The surface this nanobody covers combines strand residues, a neighbouring helix and loops near both ends of the target chain. It belongs to a stress-response A/B barrel domain-containing protein from a Flavobacteriaceae bacterium. All structures and binding effects described here come from computation rather than experiment.

Target sequence: MSEQKIRLKWDFRGPEAKQTAKHFLTHLIEFLHKENLSRYNKESFQGIEQASTNFYSVFLIIESKELTFFKEHLKPHRAFYEES

Starting nanobody: EVQLVESGGGLVQPGGSLRLSCAASGVTSGTYASGWFRQAPGKGREFVATHVRLSGRIRTNYADSVKGRFTISRDNAGNSVYLQMNSLRAEDTAVYYCLFIRIGPGGRIDLNDYWGQGTQVTVSS

Structure prediction before any mutation:
């Protein structure tokens, strides 16, 4: 049985949304190193998306077993089961 | 609104077995994922197992430390979730919590999840 994936999202709005999203992604990368979760530090598992003018999101794709850990430490705004 | 009642914890010797149960009440219609977490003294909550039915398929996940020893199952008719724990070890000692998570359209996870009060499992010779 393959591992179930979840897409986490953090949303940033306003004129500084892009810069704030980039700062958060840097923090996310550092957090993953600190927590021995560097396996998620790959372009296929994380990135920045622009939803509209002044609306950017950082995403991270994780294994479902780690949902509660990321909820508690990084407080994502949205989460979705990922169908492949 | 949703209430979770856990049972089945207790004291057991290494190598023994326990079966945890979690009964949910107040669950409205819809899709729910369910699971088990545990917390040992001085540690954060640790993932144990999840069970979800999504698009007609059942998917289970286990922490590496419990694979092959623990089995999660669910009685959808009674909104109960179970954890069969075999070959118990001292490091399995913890308070075990059940969890229900509502799932909406497109696989969207409701981040306002529901937790039980916990049940103590102690593995000691």
């Amino acid at each position: 049985m393959s591992e179930q994936k979840i897409r986490l999202k953090w949303d940033f709005r306003g004129p500084e949304a892009k810069q704030t999203a980039k700062h958060f992604l840097t923090h996310l990368i550092e957090f993953l190193h600190k927590e021995n979760l560097s396996r998620y530090n790959k372009e296929s598992f994380q990135g920045i998306e622009q939803a509209s003018t002044n609306f950017y999101s950082v995403f991270l794709i994780i294994e479902s077993k780690e949902l509660t850990f990321f909820k508690e430490h990084l407080k994502p705004h949205r989460a979705f089961y990922e169908e492949s | 609104e949703v209430q979770l009642v856990e049972s089945g914890g207790g004291l057991v010797q290494p190598g023994g077995s326990l079966r945890l149960s979690c009964a949910a009440s107040g669950v409205t219609s819809g899709t729910y994922a369910s699971g088990w977490f545990r917390q040992a003294p001085g540690k954060g909550r640790e993932f144990v197992a999840t069970h979800v039915r999504l698009s007609g398929r059942i998917r289970t996940n286990y922490a590496d430390s419990v694979k092959g020893r623990f089995t999660i199952s669910r009685d959808n008719a009674g909104n109960s979730v179970y954890l069969q724990m075999n070959s118990l070890r001292a490091e399995d000692t913890a308070v075990y919590y059940c969890l229900f998570i509502r799932i909406g359209p497109g696989g969207r996870i409701d981040l306002n999840d529901y937790w039980g009060q916990g049940t103590q499992v102690t593995v000691s010779s």

Numbering runs sequentially along each chain, without an antibody scheme. At the start, the binder's CDR3 lies along the target's Arg78 to Tyr81 strand, CDR2 meets target Tyr81 and Gln4, and the framework reaches the region around target Lys65 and Thr68. Each step alters the current lead, initially this starting design, and is compared with it.

## Step 1: position 52

What happens when binder Val52 changes to Ile? Predicted binding stays about the same. Both versions of this CDR2 residue rest against target Tyr81, and the extra carbon finds no new partner. Val52 stays.

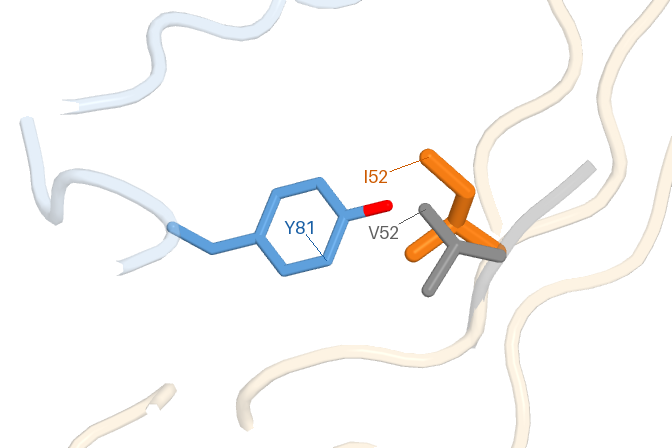
Val52 to Ile beside target Tyr81, with the old side chain gray, the new one orange and target residues blue. Dashes in these pictures mark polar contacts in a single prediction; the text counts only contacts that most of the models share.

## Step 2: positions 107 and 108

How does the binder respond to Gly107 to Pro with Arg108 to Leu? It is predicted to bind far worse, and cannot be placed reliably on the target. In the lead's CDR3, Gly107 forms a backbone-to-backbone hydrogen bond with target Tyr81, while Arg108 lies against target Phe80. Proline restricts the backbone and lacks an amide hydrogen, so it may upset this pairing, but either substitution could be responsible. Neither is kept.

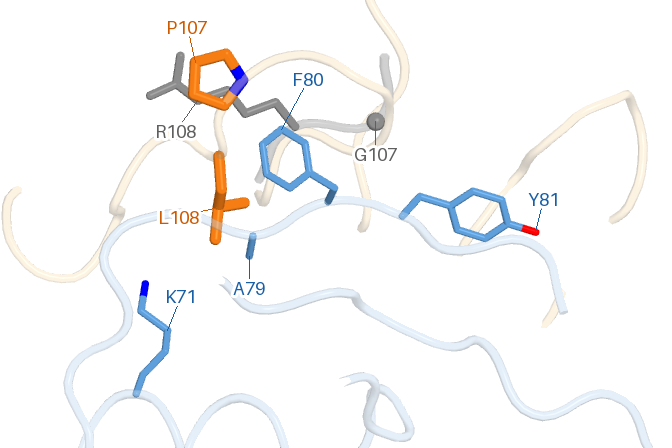
Gly107 to Pro and Arg108 to Leu, with target Lys71, Ala79, Phe80 and Tyr81.

## Step 3: position 103

What does Ile103 to Trp do in CDR3? The variant is predicted to bind worse. Isoleucine touches target Tyr81, whereas tryptophan leaves the binding arrangement uncertain. Its broad indole may be too bulky here, and Ile103 remains.

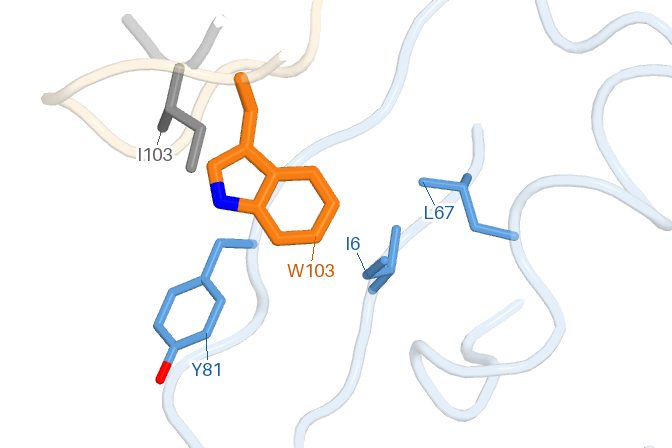
Ile103 to Trp near target Ile6, Leu67 and Tyr81.

## Step 4: positions 107 and 113

What follows from Gly107 to Ile with Asp113 to Gly? Far worse binding is predicted, and no dependable complex emerges. One substitution puts a branched side chain at the backbone link to target Tyr81; the other removes CDR3's salt bridge to target Lys71. Their effects cannot be separated, and both are dropped.

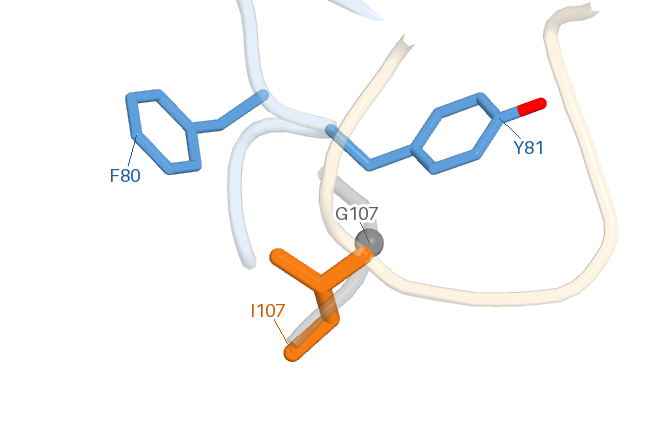
Gly107 to Ile beside target Phe80 and Tyr81.

## Step 5: positions 109 and 111

How do Ile109 to Ala and Leu111 to Asn fare together? The design is predicted to bind far worse, with its placement unresolved. Binder Ile109 nestles among target Ile6, Leu67, Ala79, Phe80 and Tyr81, and pairs its backbone with Ala79. Binder Leu111 touches target Lys71 and Arg78, and its backbone hydrogen-bonds to Lys71. Shrinking one CDR3 side chain and making the other polar probably sacrifices nonpolar burial. The lead is unchanged.

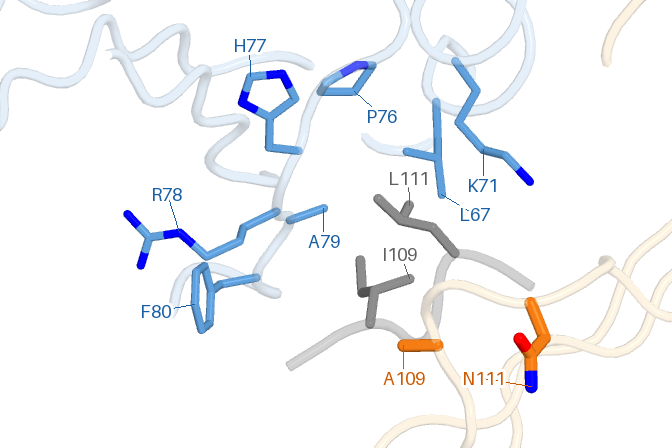
Ile109 to Ala and Leu111 to Asn, overlaid on the earlier pose near target Leu67, Lys71 and Pro76 to Phe80.

## Step 6: position 111

What about Leu111 to Val alone? This variant is expected to bind far worse, and has no trustworthy docked structure. Valine is still hydrophobic, but it is shorter and branches nearer the backbone, so it may fail to reproduce leucine's fit against target Lys71 and Arg78. Leucine stays.

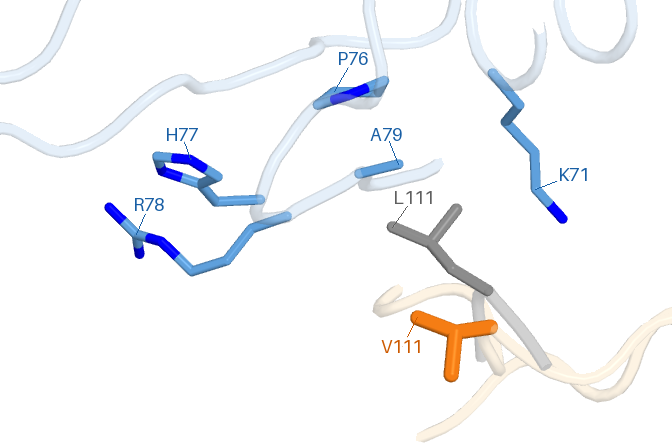
Leu111 to Val with target Lys71 and Pro76 to Ala79.

## Step 7: position 109

What is the effect of Ile109 to Trp? Predicted binding is far worse, and the nanobody's position becomes unclear. Isoleucine is already closely surrounded by target Ile6, Leu67 and the strand, so a rigid double ring probably cannot fit without displacing CDR3. Ile109 is retained.

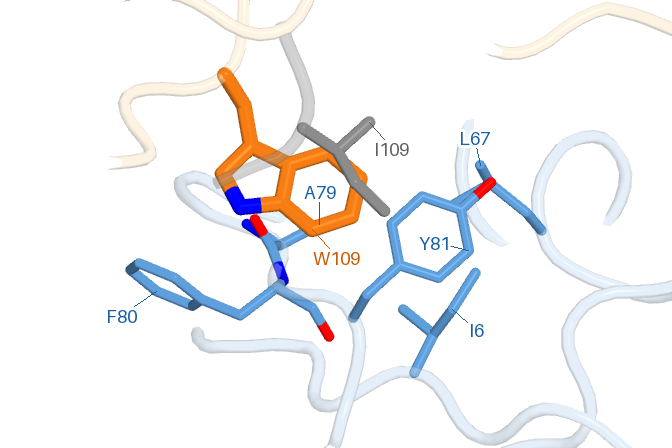
Ile109 to Trp, overlaid on the earlier pose among target Ile6, Leu67, Ala79, Phe80 and Tyr81.

## Step 8: position 54

Does Leu54 to Tyr make a difference in CDR2? The two designs are predicted to bind about equally. Tyrosine preserves leucine's contact with target Tyr81 and also reaches target Glu83. The added contact brings no clear gain, so Leu54 stays.

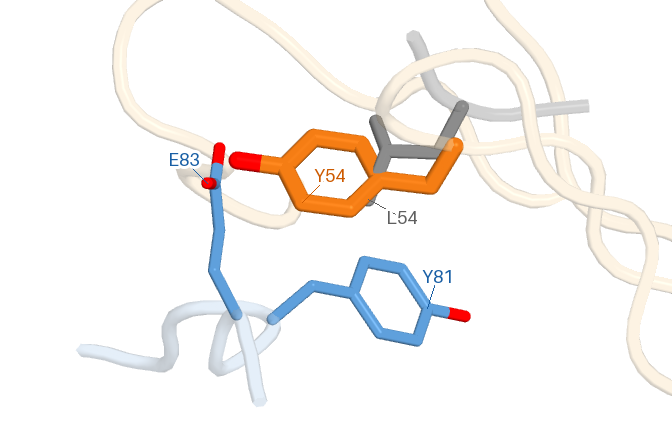
Leu54 to Tyr beside target Tyr81 and Glu83.

## Step 9: positions 103 and 107

What comes of Ile103 to Ser with Gly107 to Arg? The pair is predicted to bind worse, without a well-defined complex. Both original residues meet target Tyr81. Serine offers its ring less nonpolar surface, and arginine adds a long, charged chain nearby, but the cost cannot be assigned to either. Both are discarded.

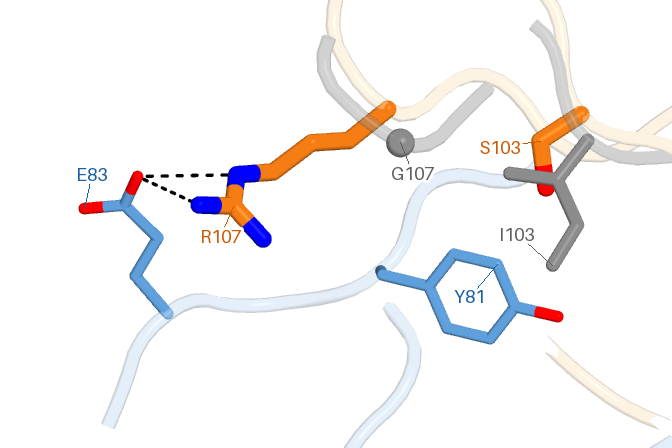
Ile103 to Ser and Gly107 to Arg near target Tyr81 and Glu83.

## Step 10: position 107

How does Gly107 to Phe fare? This design is predicted to bind better. Phenylalanine keeps the backbone hydrogen bond to target Tyr81 and adds side-chain contact with Tyr81 and Glu83. Its ring plausibly covers surface that glycine leaves bare. The Phe107 variant becomes the current lead.

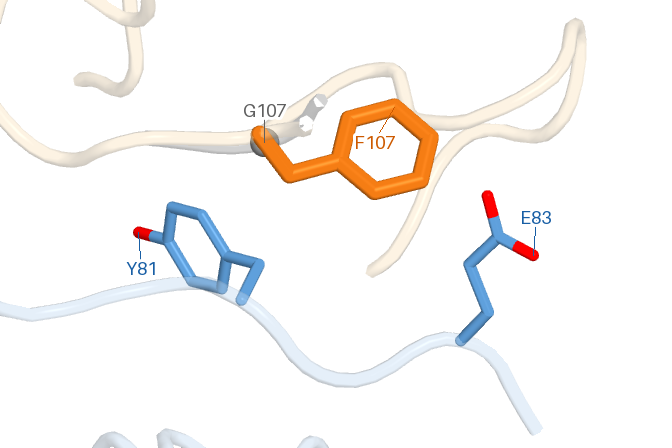
Gly107 to Phe beside target Tyr81 and Glu83.

## Step 11: position 113

What happens with Asp113 to Tyr? Better binding is predicted. The salt bridge to target Lys71 gives way to a ring lying against Thr68 and Lys71 on the target helix. Binder Leu111 also gains contact with target Pro76 and Ala79. Lysine has a long hydrocarbon stem, and covering it may be worth more than an exposed charge pair. Tyr113 joins Phe107 in the current lead.

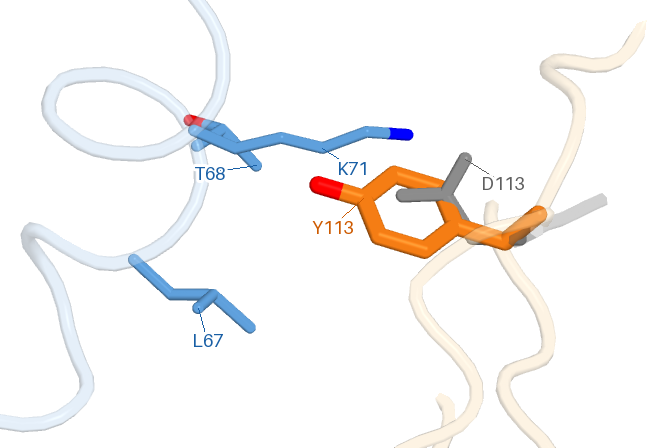
Asp113 to Tyr with target Leu67, Thr68 and Lys71.

## Step 12: positions 106 and 111

What results from Gly106 to Ile with Leu111 to Phe? The binder is predicted to bind far worse, and no convincing arrangement is found. In CDR3, Gly106 only grazes target Phe80, while Leu111 sits against target Pro76, Arg78 and Ala79. Isoleucine could strain the loop, or phenylalanine could crowd leucine's niche. Neither is carried forward.

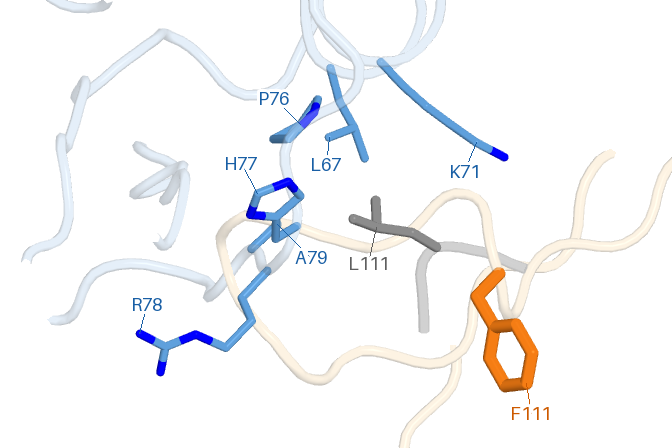
Leu111 to Phe, overlaid on the earlier pose near target Leu67, Lys71 and Pro76 to Ala79.

## Step 13: position 54

How does Leu54 to Glu compare? It is predicted to bind far worse. In the current lead, leucine touches target Gln4 and Tyr81. Glutamate hydrogen-bonds to Gln4 but loses the Tyr81 contact, and its negative charge may be unwelcome near target Glu82 and Glu83. The substitution is dropped.

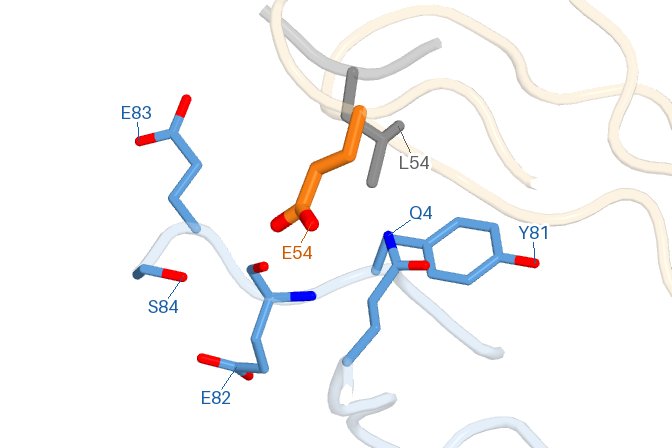
Leu54 to Glu with target Gln4 and Tyr81 to Ser84.

## Step 14: position 107

What does Phe107 to Val do? Modelled binding is far worse, with no settled placement. Valine probably cannot match the ring's coverage of target Tyr81 and Glu83. Since glycine supports a defined complex, small size seems an incomplete explanation: branching next to the backbone, shared with the isoleucine of step 4, may also interfere. Phe107 stays.

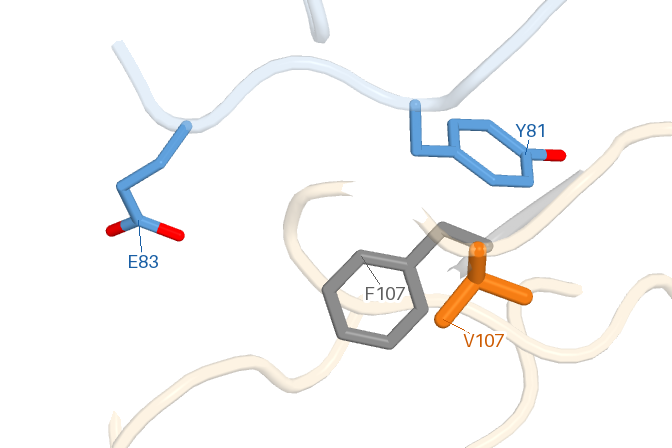
Phe107 to Val beside target Tyr81 and Glu83.

## Step 15: position 111

How does Leu111 to Asn fare by itself? The prediction is far worse binding, and the complex is poorly defined. Asparagine is near leucine in size, but its polar amide seems ill-suited to the niche beside target Pro76, Arg78 and Ala79. This substitution therefore needs no help from the Ala109 of step 5 to do harm. Leu111 remains.

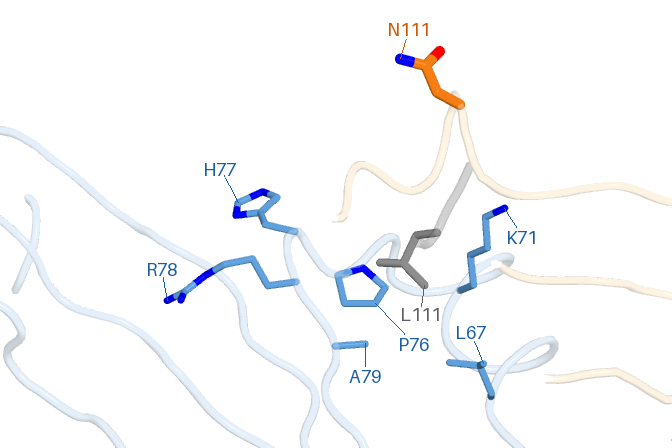
Leu111 to Asn, overlaid on the earlier pose near target Leu67, Lys71 and Pro76 to Ala79.

## Step 16: positions 54 and 104

What follows from Leu54 to Ile with Gly104 to Leu? Together they are predicted to bind better. Position 54 keeps target Tyr81 and trades Gln4 for Glu83, while binder Arg59 gains a hydrogen bond to the backbone of target Ser84. Position 104 in CDR3 has no consistent target contact before or after, though it could influence loop shape. Neither substitution can be credited alone, and both are kept.

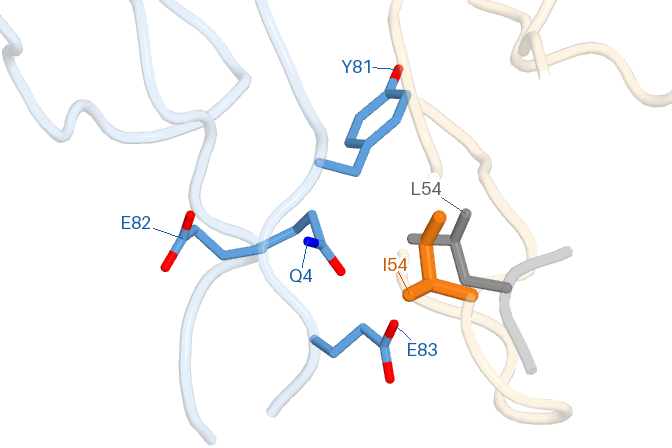
Leu54 to Ile with target Gln4, Tyr81, Glu82 and Glu83.

## What this target wants

The best design carries Ile54, Leu104, Phe107 and Tyr113. It is predicted to bind far better than the start, with a confidently modelled interface.

Final nanobody: EVQLVESGGGLVQPGGSLRLSCAASGVTSGTYASGWFRQAPGKGREFVATHVRISGRIRTNYADSVKGRFTISRDNAGNSVYLQMNSLRAEDTAVYYCLFIRILPGFRIDLNYYWGQGTQVTVSS

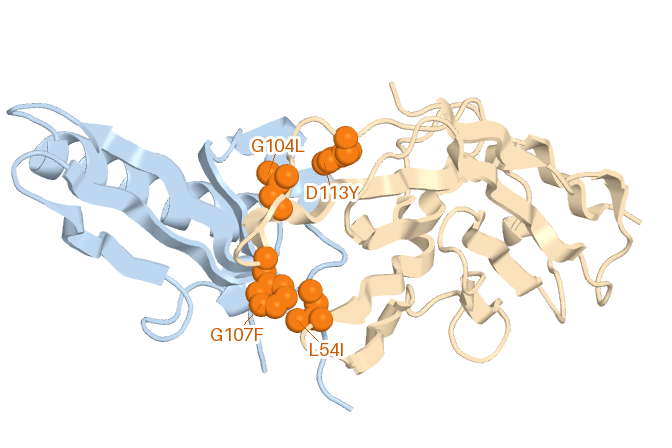
The final complex, with the target pale blue, the binder pale orange and side chains that differ from the start as orange spheres.

The predictions favor a CDR3 that hydrogen-bonds through its backbone to target Ala79 and Tyr81, anchored by medium-sized aliphatic side chains: Ile109 among target Ile6, Leu67 and the strand, and Leu111 beside target Pro76 to Ala79. Aromatic rings suit the flanks, with Phe107 against target Tyr81 and Glu83, and Tyr113 against target Thr68 and Lys71.

Around target Tyr81, they favor hydrophobic company from binder positions 52, 54 and 103. Valine or isoleucine serves at 52, and leucine, tyrosine or isoleucine at 54, the last tested only alongside Leu104. Binder Ser55, Arg59 and Asn61 supply hydrogen bonds to target loops, and Phe37, Phe47 and Trp115 add framework contact, though none of these is varied.

The predictions argue against tryptophan at 103 or 109, valine at 107, valine or asparagine at 111, and glutamate at 54.